# Nanobody design against a Eubacteriales DNA glycosylase

The target is a DNA glycosylase from Eubacteriales: MEETVRSIHPYEPYIPEGATKLIIGTMPPFRFCTSGGRALHDNDVDFYYGSRDNSFWKLLSEVTDTPLAFTNTVEAVNQRKQLLQELHIGITDIVGSCIHRNGKSDDASLISIEPKPLDQLLLEYPNIEELIYTSRAEVKKLIHRFFADKGPHPRRKDNTWEESVWINGRPYGVTRLYSPSPIALWSVSADARLEQYRRVFITGSI

The starting nanobody, numbered sequentially like the target: DVQLQESGGGLVQAGGSLRLSCAASGSTINDYTTGWWRQAPGKEREFVARIRRDGSIYLADSVKGRFTISIDSAENTLALQMNRLKPEDTAVYYCFASYVFRYWGQGTQVTVSS

Modelled complex:
Amino acid sequence: MEETVRSIHPYEPYIPEGATKLIIGTMPPFRFCTSGGRALHDNDVDFYYGSRDNSFWKLLSEVTDTPLAFTNTVEAVNQRKQLLQELHIGITDIVGSCIHRNGKSDDASLISIEPKPLDQLLLEYPNIEELIYTSRAEVKKLIHRFFADKGPHPRRKDNTWEESVWINGRPYGVTRLYSPSPIALWSVSADARLEQYRRVFITGSI
Amino acid sequence: DVQLQESGGGLVQAGGSLRLSCAASGSTINDYTTGWWRQAPGKEREFVARIRRDGSIYLADSVKGRFTISIDSAENTLALQMNRLKPEDTAVYYCFASYVFRYWGQGTQVTVSS
């Protein structure tokens, strides 16, 4: 017997005032949703990328030289929020609700997607000029499905964003991370992943 | 779900003031980021102001110095104080509340005559 259930995203966007960049993922694992029973383990963190099996915060902790607790506590959540504030980076996911196929958490199992209102959110935080997708392809597909406008790739004087997207009649720079999920760890070496995070979060986009 | 109802719209002469109110029911307004958008005839909706759950405020450049946003937690209401009104402020004003999704009121008409 196979059950389908609609999951609602557990978190509002977290966007520090003055943020210049926005991290955009898809959806937390099923167990993090009310539909999945809010079945967090002691070493999950109740926040974006808080699964004990996800490498995002471990990578960010290492490149920023900022110790983070990996425990199911309010303090661990506040550490992550404080780090984002220091980096001037917001974080959200594109999915507001969806159906988890067979209770699985991978992006290919997400159907009947209703997005968060990313377009309106971006107008309310006008200092955001770059978007950081936490996947090579899946976030990009969803952004283009729900939000992207047509527009030319913008020219910048001494540098050019590697990639861009138009939302609300203006361009945003785009960086696509190697996914921090455990399934994606097979696609690229740990060193390459760490080097990418250093370039994106410490030295800026290349 | 939260339900939102605007009030306080009307006709006012240029240079005048008006205070909009947005009553929330079904949930506590302090649990949301809340704010105002407006839509003039023949134009797209335009962001006006928002206030986050931590109290931080952002106003669009077109209204800075003239509009003030606030929450009355005891009455579960959001307010927009509009001073030095101009004809270009004429619009239907919508309040919103946002967490994961966004909820909208039905709108209240503000008309600024010369």

All structures here are computed, and every change in binding is a model's prediction about the interface rather than a measurement.

## The loops around target E12

Step 1 changes Y to R at position 99, in the nanobody's CDR3, where the tyrosine rests against the target's E12. Set against the running best, which is the starting design, the variant comes out behind in predicted affinity. The model cannot place it on the target with confidence. Arginine looks like a natural partner for glutamate, but charge apparently does not make up for losing the flat ring.

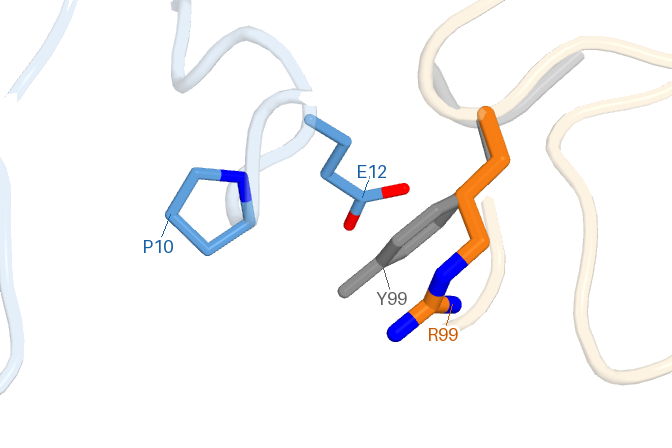
Y to R at position 99 beside target P10 and E12, with the old side chain in gray, the new one in orange and target residues in blue. Here and below, any dashes link polar atoms that lie close in one sampled model; some don't hold up in repeat predictions, and the text doesn't count them.

Step 2 changes R to G at position 53 in CDR2, where the arginine forms a salt bridge with target E12. Under this edit, the interface is predicted to become much weaker, and no reliable binding arrangement emerges. Glycine has no side chain to pair with the glutamate and also loosens the backbone, and either effect could contribute.

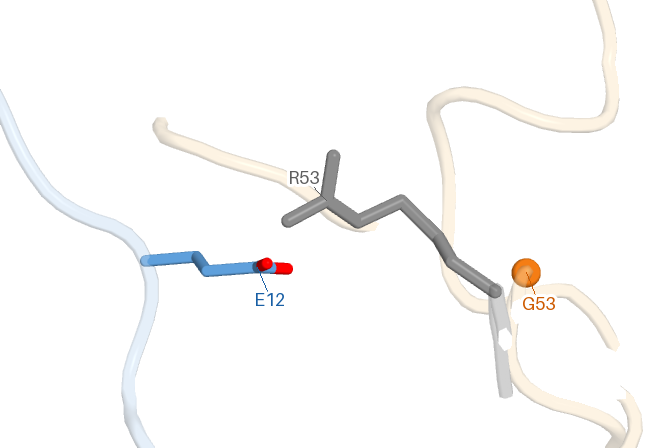
R to G at position 53 near target E12, overlaid on the earlier design's pose.

Step 3 changes Y to M at position 99, again replacing the ring that lies against target E12. The expected effect on affinity is strongly detrimental. The nanobody's placement becomes uncertain, which suggests that a flexible, greasy chain is a poor substitute for a rigid aromatic face.

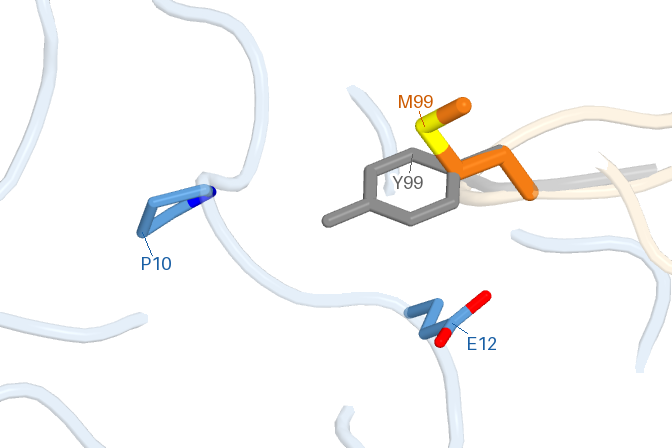
Y to M at position 99, with target P10 and E12.

## The helix at target Q120 and E124

Step 4 changes R to H at position 102 in CDR3. The arginine lies against target Q120, hydrogen bonds to it and makes a salt bridge with E124. This variant is likely a far poorer binder than the running best, and the model finds no convincing way to dock it. Histidine is shorter and mostly uncharged at neutral pH, so it probably cannot replace arginine's reach or its pairing with E124.

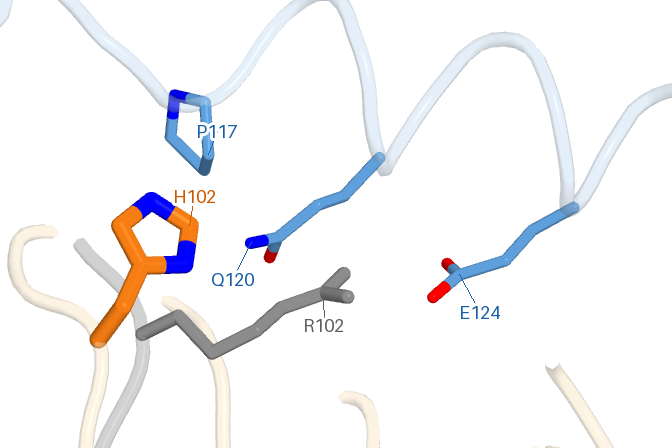
R to H at position 102, overlaid on the earlier pose, with target P117, Q120 and E124.

Step 5 changes Y to M at position 58 in CDR2, where the tyrosine sits against target P126, just past the helix. The variant's predicted affinity falls behind that of the running best, and its position on the target is unclear. Aromatic rings stack well on proline, so methionine may offer a less suitable surface.

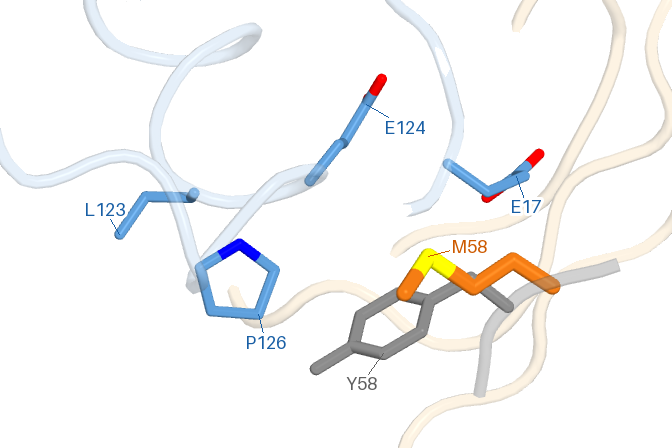
Y to M at position 58, with target E17, L123, E124 and P126.

## CDR3 and the target's P10 to E12 stretch

Step 6 changes Y to Q at position 99, putting an amide in place of the ring that meets target E12. The modelled interface becomes much weaker, with no dependable docking. Glutamine can donate hydrogen bonds as tyrosine does, so that ability alone does not seem to be what this position needs.

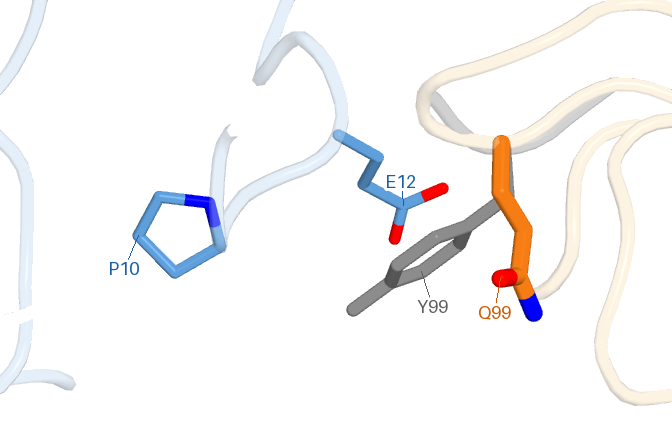
Y to Q at position 99, overlaid on the earlier pose, with target P10 and E12.

Step 7 changes Y to F at position 99, removing only the hydroxyl from the side chain that leans on target E12. The predicted effect on affinity is beneficial, and this variant becomes the running best.

F99 lies against target P10 as well as E12. Elsewhere, the nanobody's T33 gains a hydrogen bond to E12, and its R50 gains close contact and a salt bridge with target E124. In exchange, framework residue W37 loses its hydrogen bond to E124, and Y58 leaves P126. A plausible reading is that the ring does the useful work, and that without the hydroxyl it settles better against the proline and shifts the neighboring contacts.

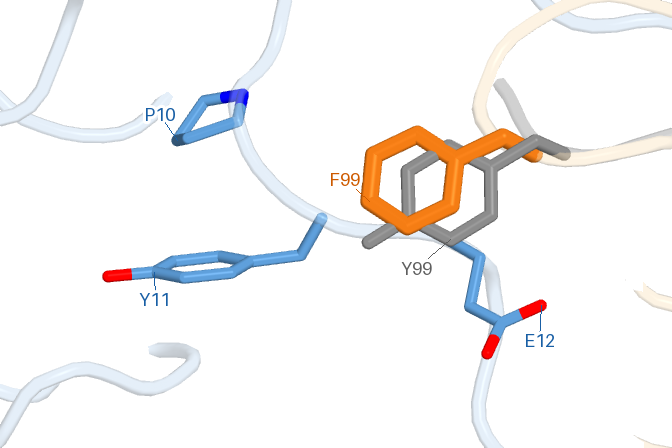
Y to F at position 99, with target P10, Y11 and E12.

## CDR1 and CDR2

Step 8 changes I to T at position 57 in CDR2, on the design that now carries F99. The isoleucine has no consistent contact with the target. The variant is likely on par with the running best, and the edit is not kept. Threonine makes no regular contact either. The nanobody's R50 stops nestling against target E124 but keeps the salt bridge. Position 57 probably lies too far from the target for this change in polarity to matter.

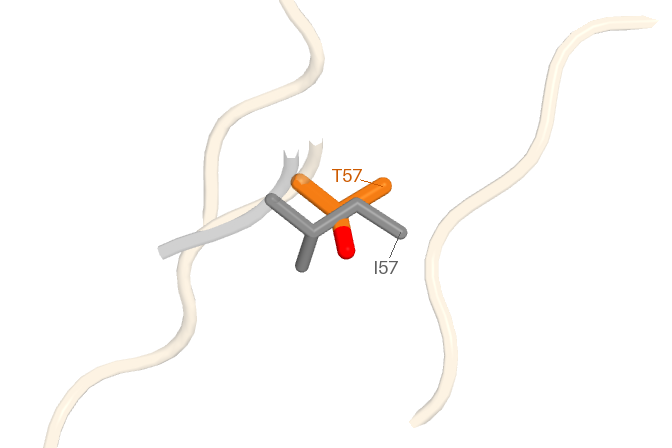
I to T at position 57, with no target residue close enough to be drawn.

Step 9 changes T to I at position 33 in CDR1, where the threonine hydrogen bonds to target E12. In predicted affinity, the variant comes out far behind the running best, and the model is unsure where it sits. Isoleucine has no hydroxyl, so it may crowd a charged group with a nonpolar side chain while offering no polar contact in return.

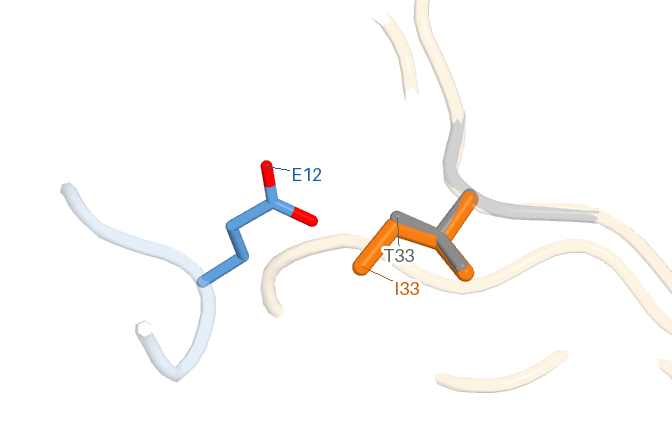
T to I at position 33 near target E12, overlaid on the earlier pose.

Step 10 changes R to N at position 53, the CDR2 residue that makes a salt bridge with target E12. Under this edit, the interface is expected to weaken.

N53 still reaches E12, but through a neutral hydrogen bond. The nanobody's R50 loses its hold on target E124, salt bridge included, and V100 loses contact with target I8. Meanwhile W37 hydrogen bonds to E124, R102 hydrogen bonds to Q120 and Y58 returns to P126. Taken with the glycine result, this suggests that a hydrogen bond preserves part of the role of position 53, while a positive charge serves it better.

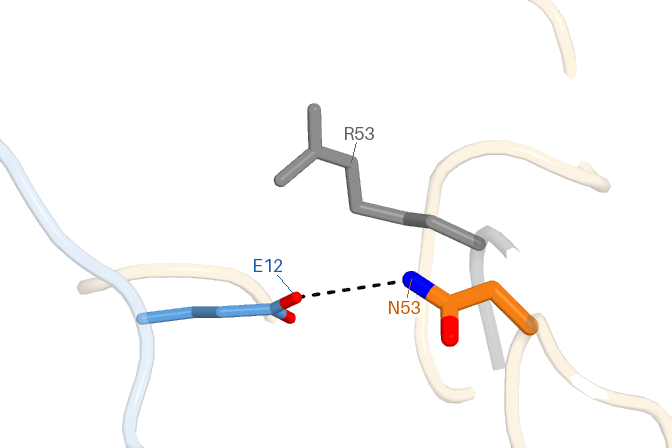
R to N at position 53, with target E12.

Step 11 changes R to D at position 52 in CDR2. This arginine lies along target E17 in a salt bridge, and it hydrogen bonds to both Y125 and the backbone of I15. The predicted effect on affinity is severely detrimental, and no trustworthy complex is found. Aspartate is short, cannot donate those hydrogen bonds and would bring a negative charge toward E17, probably turning attraction into repulsion.

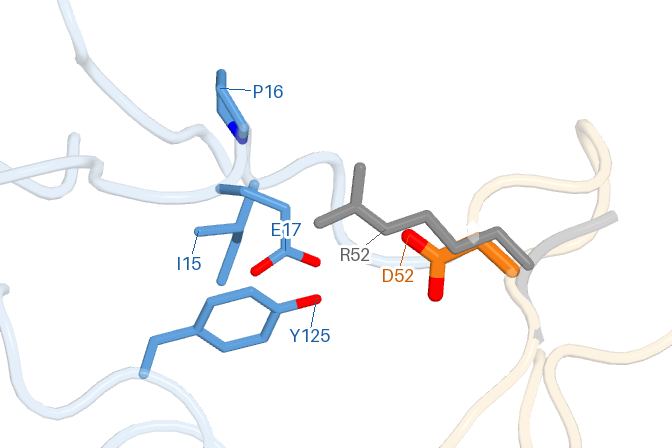
R to D at position 52, overlaid on the earlier pose, with target I15, P16, E17 and Y125.

## The tip of CDR3

Step 12 changes F to L at position 99, where the ring covers target P10 and E12. The result is likely a much poorer binder than the running best, and it has no well-defined placement. Leucine is hydrophobic but branched rather than flat. As with methionine, the inference is that shape matters here as well as greasiness.

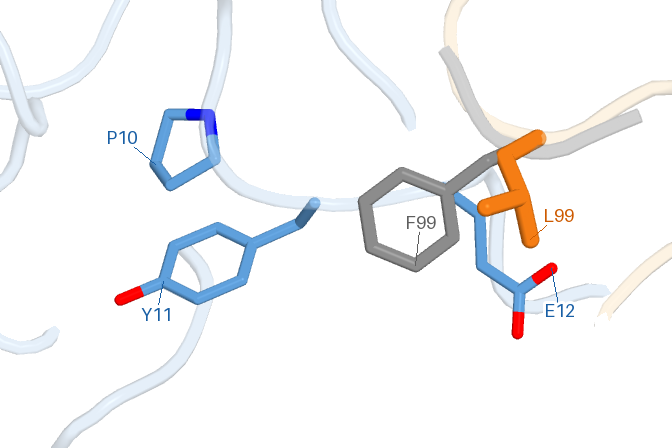
F to L at position 99, with target P10, Y11 and E12.

Step 13 changes V to A at position 100. The valine tucks in among the target's I8, H9, G96 and K116. The variant's computed affinity comes out well below that of the running best, and the model cannot settle on a complex. Alanine lacks valine's branching methyl groups and probably leaves this niche underfilled.

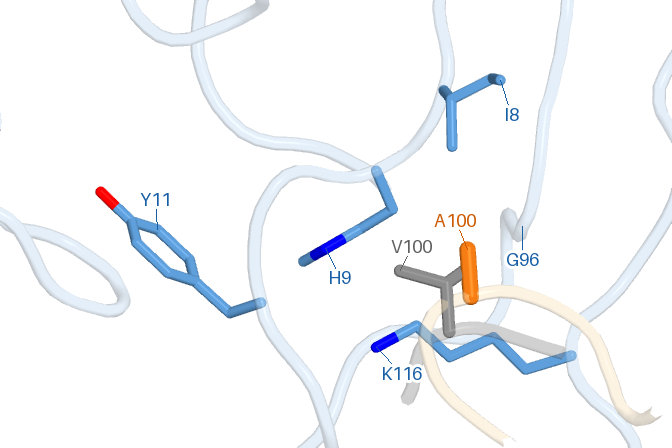
V to A at position 100, with target I8, H9, Y11, G96 and K116.

Step 14 changes V to P at position 100, in the same niche between target I8, H9, G96 and K116. The interface is predicted to become much weaker, and the docking is again uncertain. Proline is close to valine in size, but its ring constrains the backbone and removes an amide hydrogen. It may distort the loop as well as fill the space differently.

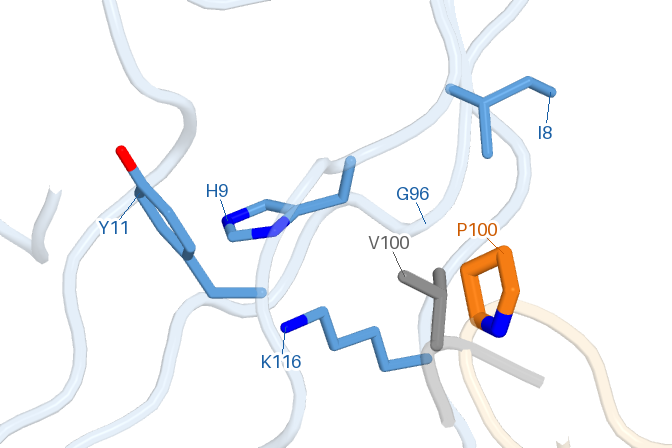
V to P at position 100, with target I8, H9, Y11, G96 and K116.

Step 15 changes F to N at position 99, swapping the ring on target P10 and E12 for a small polar group. The expected effect on affinity is detrimental.

N99 only grazes target E12 and P13. The nanobody loses the T33 hydrogen bond to E12 and the R50 contacts with E124, all of which arrived with phenylalanine. It gains hydrogen bonds from W37 to target E124 and from S56 to E17, and Y58 moves against E124, but these apparently do not compensate. The contacts do not explain why asparagine costs less than leucine.

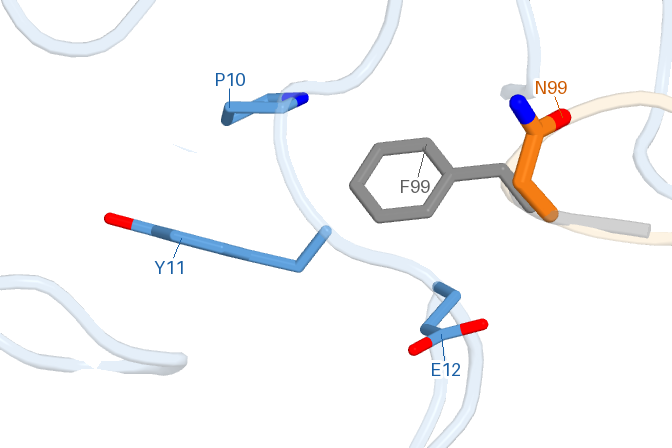
F to N at position 99, with target P10, Y11 and E12.

## Around target E124

Step 16 changes T to R at position 33, replacing the CDR1 hydroxyl that hydrogen bonds to target E12. This variant likely binds about as well as the running best, and it is not carried forward. R33 forms a salt bridge with target E124 instead, and the nanobody's R102 gains contact with Q120. Trading one glutamate partner for another seems to break even. Alongside the isoleucine result, this suggests that position 33 benefits from a polar group able to reach one of them.

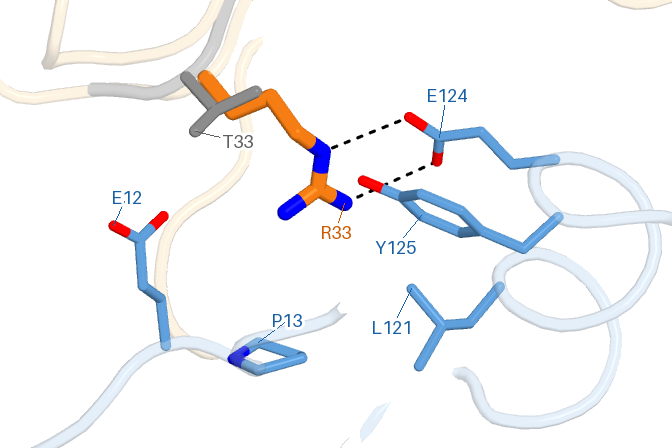
T to R at position 33, with target E12, P13, L121, E124 and Y125.

Step 17 changes F to L at position 96, at the base of the nanobody's CDR3, where the phenylalanine only brushes target E124. In predicted affinity, the variant comes out ahead, and it becomes the running best.

L96 has no lasting contact with the target. However, the nanobody's R102 now lies against target P117 and Q120, while V100 loses contact with I8. The gain is probably indirect: a smaller side chain may leave CDR3 room to settle toward the helix, though the contacts do not establish this.

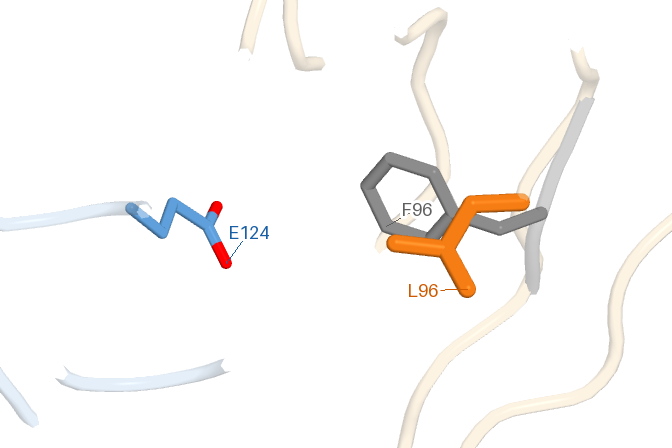
F to L at position 96, with target E124.

## The design as a whole

The overall best design carries Y to F at position 99 and F to L at position 96. It is predicted to bind far better than the starting nanobody, although confidence in its modelled interface is only moderate.

Its sequence is: DVQLQESGGGLVQAGGSLRLSCAASGSTINDYTTGWWRQAPGKEREFVARIRRDGSIYLADSVKGRFTISIDSAENTLALQMNRLKPEDTAVYYCLASFVFRYWGQGTQVTVSS

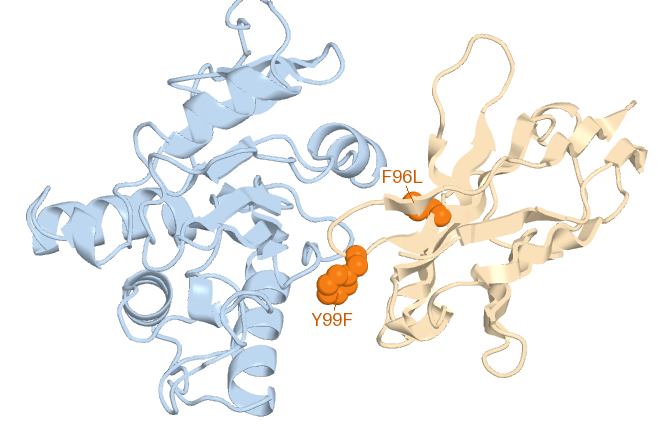
The final complex, with the target in pale blue, the nanobody in pale orange and the side chains that differ from the start as orange spheres.

## What this target wants from a binder

The predictions favor positive charges facing the target's glutamates: the binder's R53 at E12, R52 at E17 and R102 at E124. Each replacement tried for these arginines lowers predicted affinity. R50 bridges E17 and E124, though it is never edited. Position 33 does best with a polar partner for this acidic surface, either threonine or arginine.

They also favor closely fitted nonpolar groups in CDR3. Position 99 wants an aromatic ring against target P10, Y11 and E12, with phenylalanine ahead of tyrosine. Position 100 prefers valine against target H9, G96 and K116. Leucine is favored over phenylalanine at the binder's position 96, and tyrosine over methionine at 58, while 57 tolerates threonine. The binder's F101 rests on target G96, S97 and E114, and its W37 and F47 meet the helix around E124, but none of these is tested.

Going by the predictions, the things to avoid are a nonaromatic side chain at 99, alanine or proline at 100, a greasy residue such as isoleucine at 33, and neutral or acidic replacements for the arginines that face the target's glutamates.